Mutating a minibinder against a DUF1684 protein

The target is a DUF1684 domain-containing protein from Actinomycetes.

Target sequence: MYEPDPRWVREGRFLPFDTPRPVTVGPAVEGLEHVYDSPGQIEFEPAGTRHRLTAFNGSAPGSLMVLFTDRTSGVTTYAANRSLQIAAPDAEGRVTIDFNRAGNLPCAYTDLATCPLPPAENRLPIAVEAGEKIPLERAGRP

Starting binder sequence: QNLRFMYENQMQLWQRVIYILETSGDLDAVYREIDKFVEELRKNGFSEKEAREFRKAFRRFFKREAKRYQ

In silico complex, binder last:
Amino acid sequence: MYEPDPRWVREGRFLPFDTPRPVTVGPAVEGLEHVYDSPGQIEFEPAGTRHRLTAFNGSAPGSLMVLFTDRTSGVTTYAANRSLQIAAPDAEGRVTIDFNRAGNLPCAYTDLATCPLPPAENRLPIAVEAGEKIPLERAGRP
Amino acid sequence: QNLRFMYENQMQLWQRVIYILETSGDLDAVYREIDKFVEELRKNGFSEKEAREFRKAFRRFFKREAKRYQ
Repeated sequence: MYEPDPRWVREGRFLPFDTPRPVTVGPAVEGLEHVYDSPGQIEFEPAGTRHRLTAFNGSAPGSLMVLFTDRTSGVTTYAANRSLQIAAPDAEGRVTIDFNRAGNLPCAYTDLATCPLPPAENRLPIAVEAGEKIPLERAGRP
Repeated sequence: QNLRFMYENQMQLWQRVIYILETSGDLDAVYREIDKFVEELRKNGFSEKEAREFRKAFRRFFKREAKRYQ
């Protein structure tokens, strides 16, 4: 884990789609794909540059989940993805994005799980130096 | 064939388990969900050995994750 840093708690806006939009999510293995419905996108400005992350439905009703990579991926954090659970947007569509809570999926810990790859727009061109790092069991592996 | 079942269903398992951790923190309920999923893996081409290894890995993972929701 990175040391928690309040600078990685960001405000953003949820931009809902008129109807749920199908988004194809594939693992690294060719020919395996799954289509998830996306309720919309989350917009935020992590260094004065606007980014939009495609969101999926989260674990709780109305909540959102984001799969992403960034410039730390494959360096200090797990290469394939990290995930965020994001609380349901408020009445004005505001969300809080706490990158300190970015976590690994089971596929970071075991080859028995298949890693979903984030949508291309969720590959952030910045270094998100917050949240969970490469698991100790996997540290030093290529 | 069994990789397709795993990929198509693992995110649903993960989301359900995270919901349990967020709402109650009931690790026994988490383990029951994992065990149900493992039984489906056996029906969908996983060997007994693979199913045991999956159960062990996922129970370990979510036991670790539970600390994040305390």

Nothing here is measured experimentally; both the structures and the binding effects are computational predictions.

1. Problem: Determine whether binding rises after p.Gln15Gly and p.Phe62Arg. Solution: No, predicted binding falls. Gln15, on binder helix 1, hydrogen-bonds to target Gln85 and the backbone of target Asn57 and Ser59, while Phe62, on helix 3, grazes target Pro106. Glycine has no side chain to make those bonds, but the variant cannot be placed reliably on the target, so the cause is uncertain.

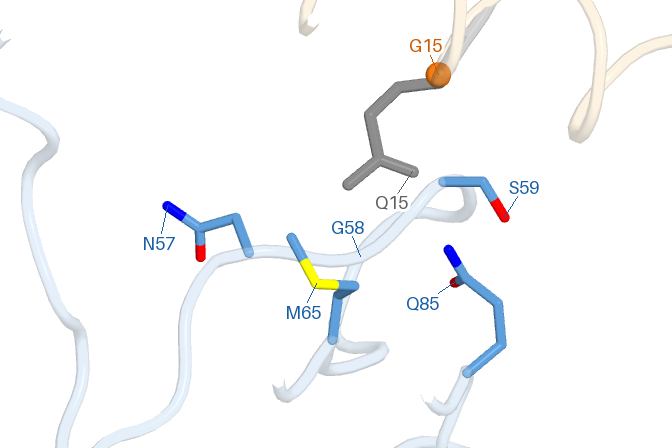
Position of p.Gln15Gly near target Asn57, Ser59 and Gln85, overlaid on the parent's pose, with the old side chain gray, the new residue orange and the target blue. Throughout, dashed lines are the polar contacts of just the one model drawn; the description keeps to bonds found in a majority of the models.

2. Problem: Quick sanity check on p.Met11Asp with p.Arg64Leu: gain, loss, or wash? Solution: A predicted loss. Binder Met11 rests against target Tyr36, and binder Arg64 touches target Tyr109 and forms a salt bridge with Glu137. No dependable complex emerges, but putting charge into a hydrophobic contact or removing the salt bridge could be responsible.

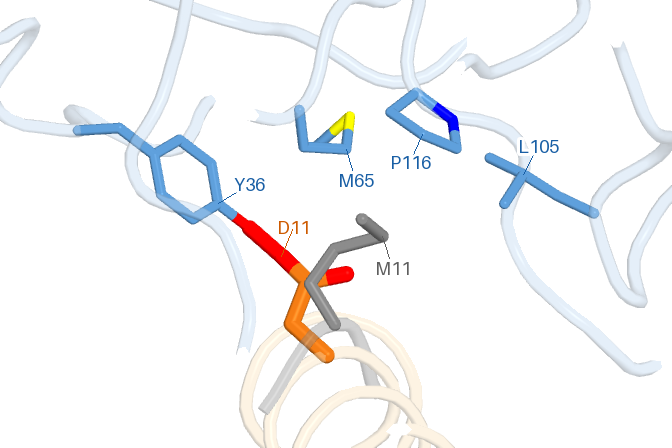
Mutation p.Met11Asp beside target Tyr36, Met65 and Leu105.

3. Problem: Would you expect p.Tyr19Asn and p.Phe54Trp to loosen the binder's hold? Solution: No, the modelled hold is about the same. Binder Asn19 trades contact with target Ala60 for a hydrogen bond to the neighbouring Ser59 backbone, and binder Trp54 leans on target Leu112 as phenylalanine does. The starting design remains the parent sequence.

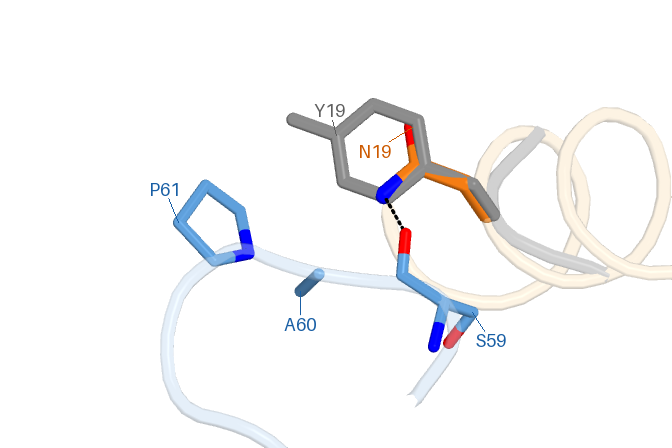
Mutation p.Tyr19Asn beside target Ser59, Ala60 and Pro61.

4. Problem: Is the p.Gln15Asn variant predicted to bind more strongly? Solution: No, it appears comparable. The shorter amide loses its hydrogen bonds to target Ser59 and Gln85, yet still bonds to the Asn57 backbone and lies along Gly58 and Ser59. Part of this polar network seems to suffice.

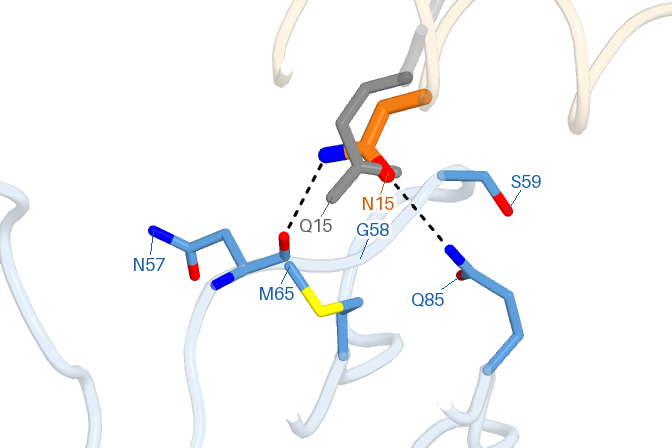
Mutation p.Gln15Asn among target Asn57, Gly58, Ser59 and Gln85.

5. Problem: Suppose p.Trp14Tyr and p.Phe61Tyr are introduced. What happens to binding? Solution: Predicted binding increases, and both mutations enter the parent sequence. The binder's smaller Tyr14 stays on target Leu105 and Pro106 but leaves Met65, Ser83 and Gln85. Binder Tyr61 keeps the ring's contacts and adds a hydrogen bond to the target's Asn104 backbone. Binder Met11 also reaches target Met65. This variant alone cannot say which mutation helps.

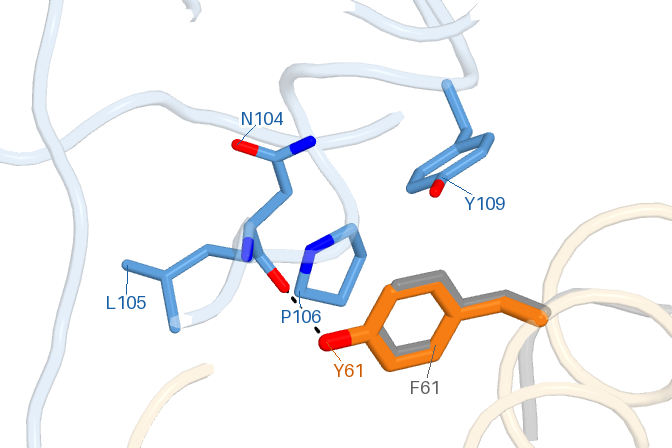
Mutation p.Phe61Tyr against target Asn104, Leu105, Pro106 and Tyr109.

6. Problem: Consider p.Tyr7Leu. Does it raise, lower, or preserve binding? Solution: It preserves predicted binding. Binder Tyr7 touches a broad patch and hydrogen-bonds to the backbone of target Val25 and Gly26. Leucine retains only target Leu32 and Thr114, while binder Leu3 picks up target Val29. The tyrosine's extra contacts may be worth little, or the new packing may offset them.

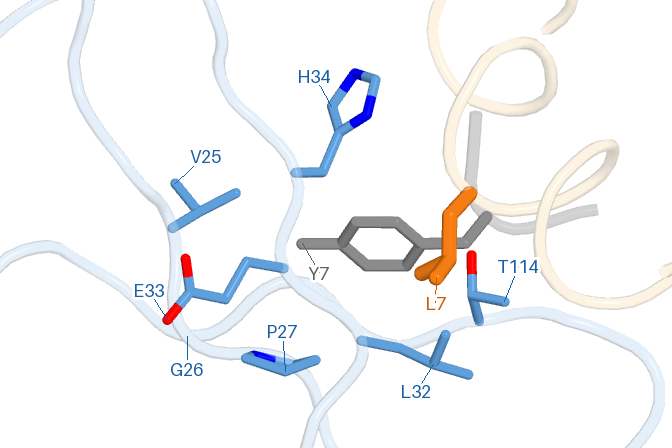
Mutation p.Tyr7Leu near target Val25, Gly26, Leu32 and Thr114.

7. Problem: Determine whether binding rises after p.Val17Ala and p.Tyr61Phe. Solution: No, it is predicted to stay flat. Binder position 17 has no lasting target contact either way. Binder Phe61 loses the hydrogen bond to target Asn104 but keeps the packing. The hydroxyl thus looks dispensable, which points toward binder Tyr14 as the source of the gain in variant 5.

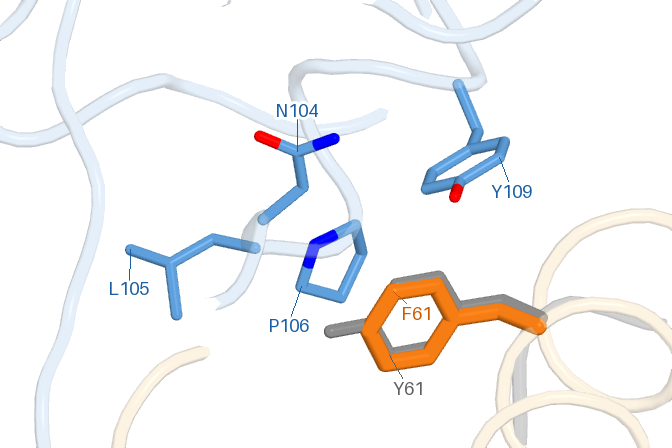
Mutation p.Tyr61Phe against target Asn104, Leu105, Pro106 and Tyr109.

8. Problem: A quick check on p.Glu65Asn: gain, loss, or wash? Solution: A computed loss. Binder Glu65 sits near the like charge of target Glu132. Asparagine removes that repulsion, and binder Arg68 gains a salt bridge to Glu132, so the local contacts do not explain the result. Hydrogen bonds lost elsewhere, from binder Gln10 to target Thr114 and binder Gln15 to target Gln85, might contribute.

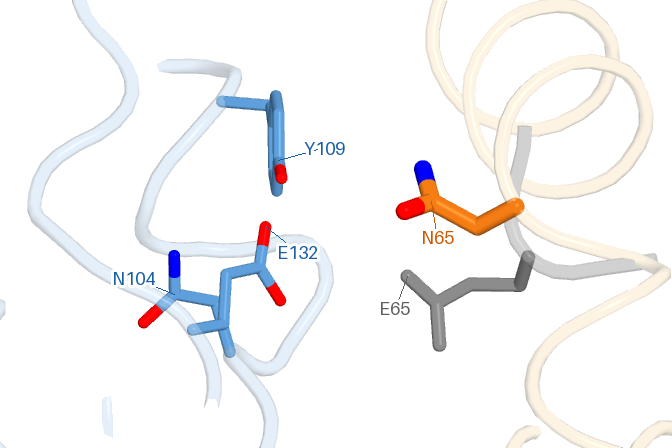
Mutation p.Glu65Asn near target Asn104, Tyr109 and Glu132.

9. Problem: Would you expect p.Glu50Tyr to loosen the binder's hold? Solution: No, it tightens the predicted hold and joins the parent sequence. On binder helix 3, Glu50 only brushes target Leu112, whereas tyrosine settles against it and hydrogen-bonds to its backbone. A ring with a polar tip plausibly suits both parts of that leucine. The gain comes even though binder Tyr7 loses its bonds to target Val25 and Gly26.

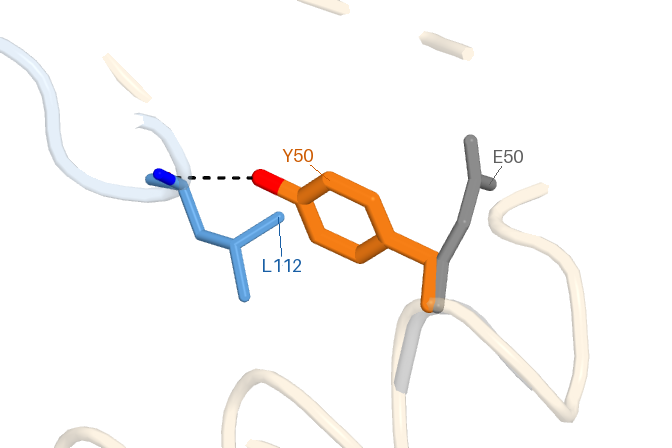
Mutation p.Glu50Tyr beside target Leu112.

10. Problem: Is the variant with p.Arg4Gln and p.Gln10Glu predicted to bind more strongly? Solution: Yes, it appears to bind far more strongly, and it becomes the parent sequence. Binder position 4 gives up a hydrogen bond to the target's Gly31 backbone and now just skims Leu32. Binder Glu10, like the glutamine, touches target Ala113 and hydrogen-bonds to Thr114. Both mutations make helix 1 more negative, but the contacts offer no clear explanation.

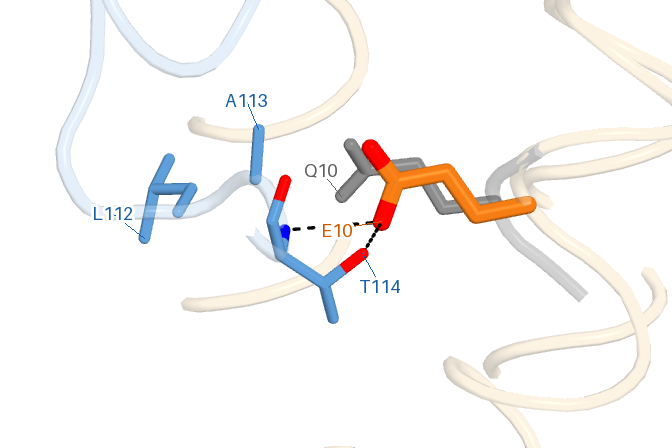
Mutation p.Gln10Glu beside target Leu112, Ala113 and Thr114.

11. Problem: What happens to binding if p.Tyr7His and p.Gln15Phe are introduced? Solution: Predicted binding decreases sharply. Binder His7 still meets target Leu32, His34 and Thr114. Binder Phe15 lies against target Gly58, Ser59 and Met65 without the amide's hydrogen bonds, and binder Met11 loses its packing. Since position 7 tolerates leucine, the bulky, nonpolar Phe15 is the likelier cause.

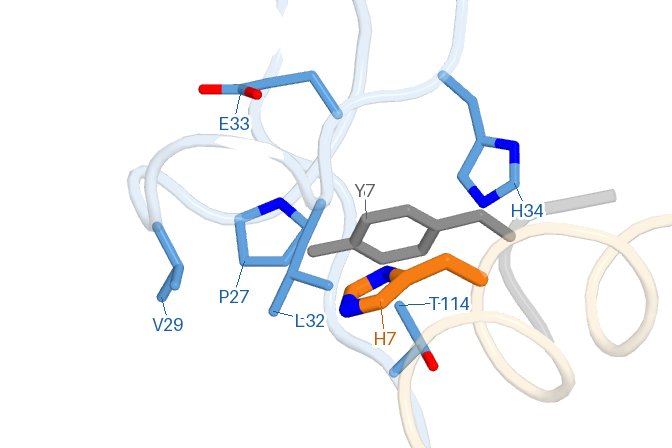
Mutation p.Tyr7His among target Pro27, Leu32, His34 and Thr114.

12. Problem: Consider p.Arg60Lys with p.Tyr61Phe. Do they raise, lower, or preserve binding? Solution: They preserve modelled binding. Binder position 60 goes from no stable contact to a glancing one with target Glu137. Binder Phe61 again keeps the ring packing without the bond to target Asn104, suggesting that the ring is what counts.

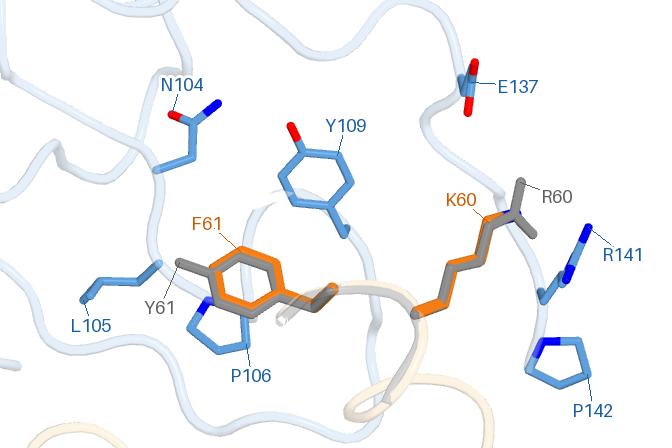
Mutations p.Tyr61Phe and p.Arg60Lys near target Asn104, Tyr109 and Glu137.

13. Problem: Determine whether binding rises after p.Phe58Met and p.Tyr61Met. Solution: No, predicted binding falls steeply. Both methionines still touch target Pro106, but binder position 58 loses target Ala113, and position 61 loses target Asn104 and Leu105. Binder Arg64 also leaves target Tyr109. Flexible chains probably cover this surface less well than flat rings, though the mutations' effects cannot be separated.

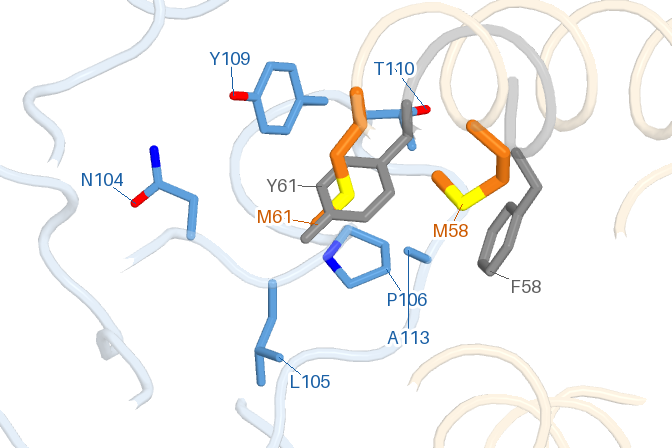
Mutations p.Tyr61Met and p.Phe58Met near target Asn104, Leu105, Pro106 and Ala113.

14. Problem: Quick sanity check on p.Gln15Glu with p.Tyr61Arg: gain, loss, or wash? Solution: A large predicted loss. Charges replace the binder's neutral amide by target Asn57 and its ring on target Leu105 and Pro106. Glutamate cannot donate hydrogen bonds as glutamine does, and arginine may suit the hydrophobic patch poorly. With no trustworthy bound structure, both reasons are conjecture.

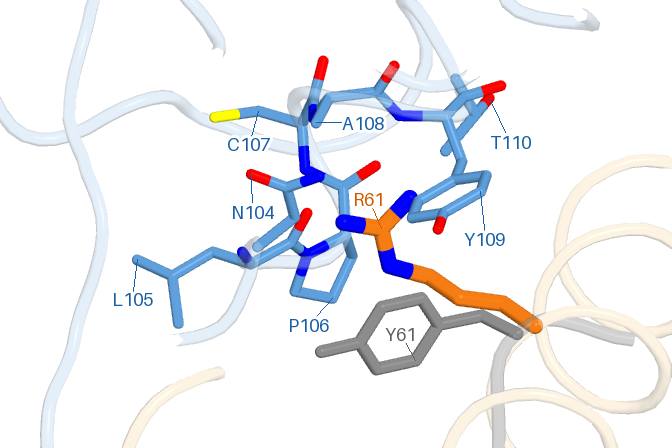
Mutation p.Tyr61Arg, overlaid on the parent's pose, near target Asn104, Leu105, Pro106 and Tyr109.

15. Problem: Would you expect p.Glu22Met and p.Arg60Lys to loosen the binder's hold? Solution: No, the computed hold is essentially unchanged. Binder Met22 only grazes target Ser59, to which glutamate hydrogen-bonds, and binder Lys60 again hardly reaches target Glu137. That hydrogen bond appears expendable.

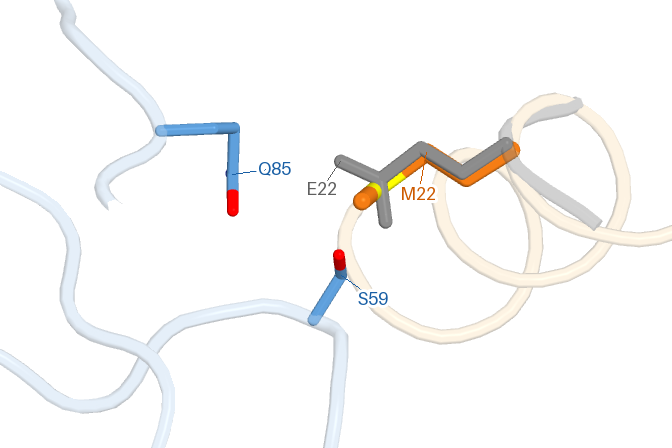
Mutation p.Glu22Met near target Ser59 and Gln85.

16. Problem: Is the p.Arg60Tyr variant predicted to bind more strongly? Solution: No, it appears comparable. Where arginine has no lasting contact, the ring faintly touches target Tyr109. Binder Arg64 loses its salt bridge to target Glu137 at no evident cost, which makes p.Met11Asp the stronger suspect in variant 2.

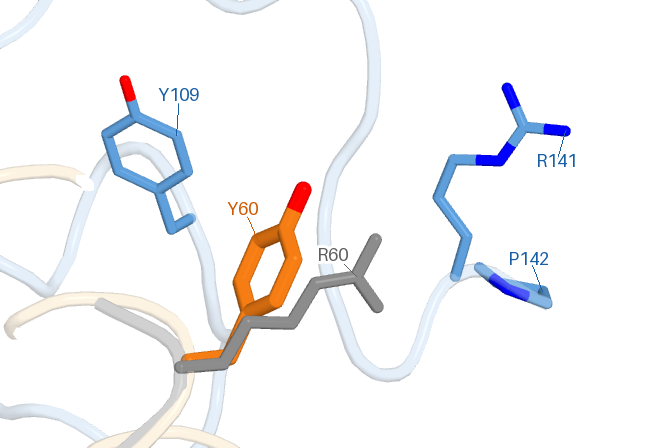
Mutation p.Arg60Tyr near target Tyr109, Arg141 and Pro142.

17. Problem: Suppose p.Glu10Gln and p.Gln15Asn are introduced. What happens to binding? Solution: Predicted binding stays put. Binder Gln10 keeps the bonds to target Thr114, and binder Asn15 keeps those to target Asn57 and Gln85, though not Ser59. The charge at position 10 seems unnecessary, hinting that p.Arg4Gln matters in variant 10, although it is never tested alone.

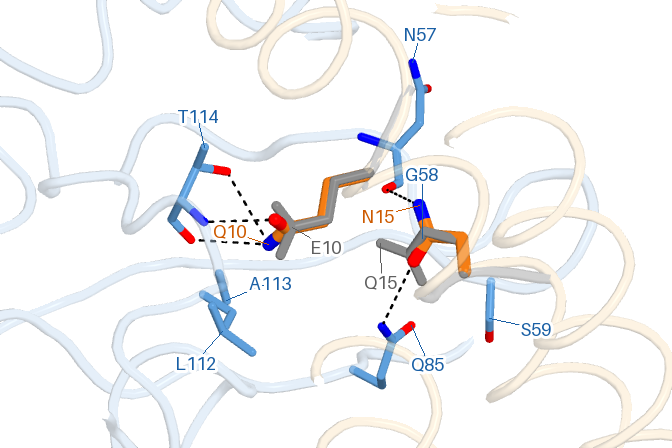
Mutations p.Gln15Asn and p.Glu10Gln with target Asn57, Ser59, Gln85 and Thr114.

18. Problem: Consider p.Met11Phe with p.Gln15Met. Do they raise, lower, or preserve binding? Solution: They greatly lower predicted binding. Binder Phe11 still meets target Tyr36 and Met65. Binder Met15 stays against target Gly58 and Ser59 but makes no hydrogen bonds. Loss of the amide fits the other results at position 15, although the bulk of Phe11 could also hurt.

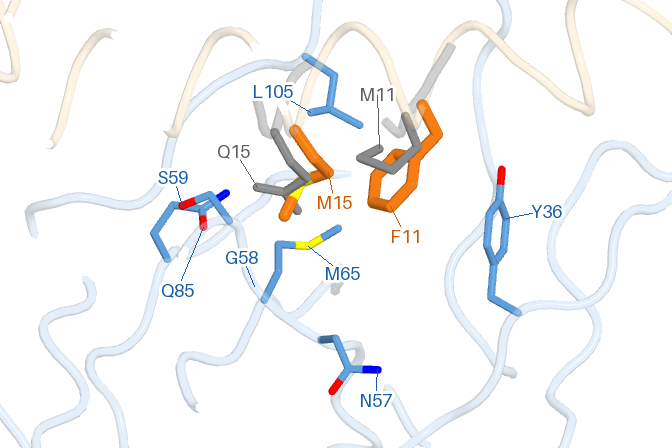
Mutations p.Gln15Met and p.Met11Phe among target Tyr36, Gly58, Ser59 and Met65.

19. Problem: Determine whether binding rises after p.Tyr19Phe and p.Tyr69His. Solution: No, modelled binding stays flat. Binder Phe19 covers target Ser59 and Ala60 just as tyrosine does, and binder His69 gives up only a slight touch on target Arg101. Neither tyrosine hydroxyl seems needed.

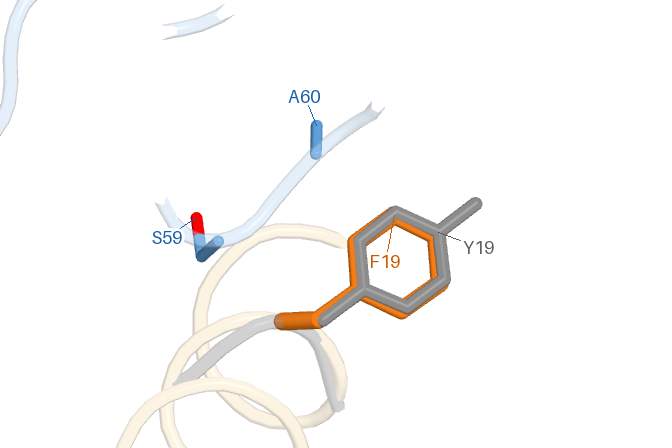
Mutation p.Tyr19Phe beside target Ser59 and Ala60.

The best design is variant 10, which carries p.Arg4Gln, p.Gln10Glu, p.Trp14Tyr, p.Glu50Tyr and p.Phe61Tyr. Its interface is modelled with confidence, and it is predicted to bind far better than the starting design.

Final binder sequence: QNLQFMYENEMQLYQRVIYILETSGDLDAVYREIDKFVEELRKNGFSEKYAREFRKAFRRYFKREAKRYQ

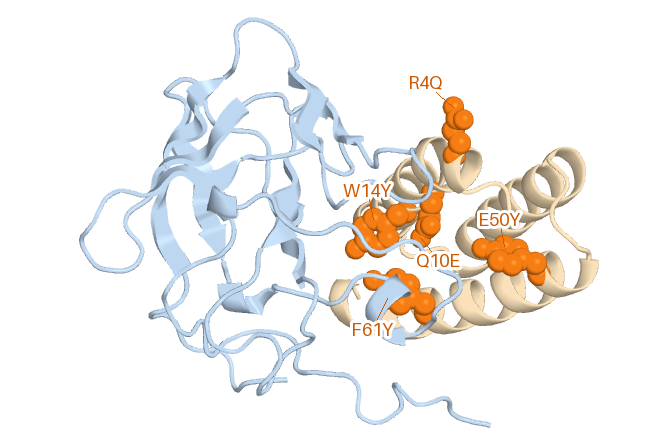
The final complex, with the target pale blue, the binder pale orange and the side chains that differ from the start as orange spheres.

On binder helix 1, the predictions favor a neutral amide, glutamine or asparagine, at position 15 to hydrogen-bond with the target loop around Asn57. They also favor methionine at 11 against target Tyr36 and Met65, glutamate or glutamine at 10 against target Thr114 and, by inference, tyrosine at 14 and glutamine at 4.

On binder helix 3, they favor aromatic rings: tyrosine at 50 against target Leu112, phenylalanine at 58 against target Pro106 and Ala113, and tyrosine or phenylalanine at 61 across target Asn104, Leu105, Pro106 and Tyr109.

Binder positions 19, 22 and 60 look tolerant. The predictions disfavor asparagine at 65 and, on the evidence of paired mutations, aspartate at 11, losing the amide at 15, and replacing the rings at 58 and 61 with flexible side chains.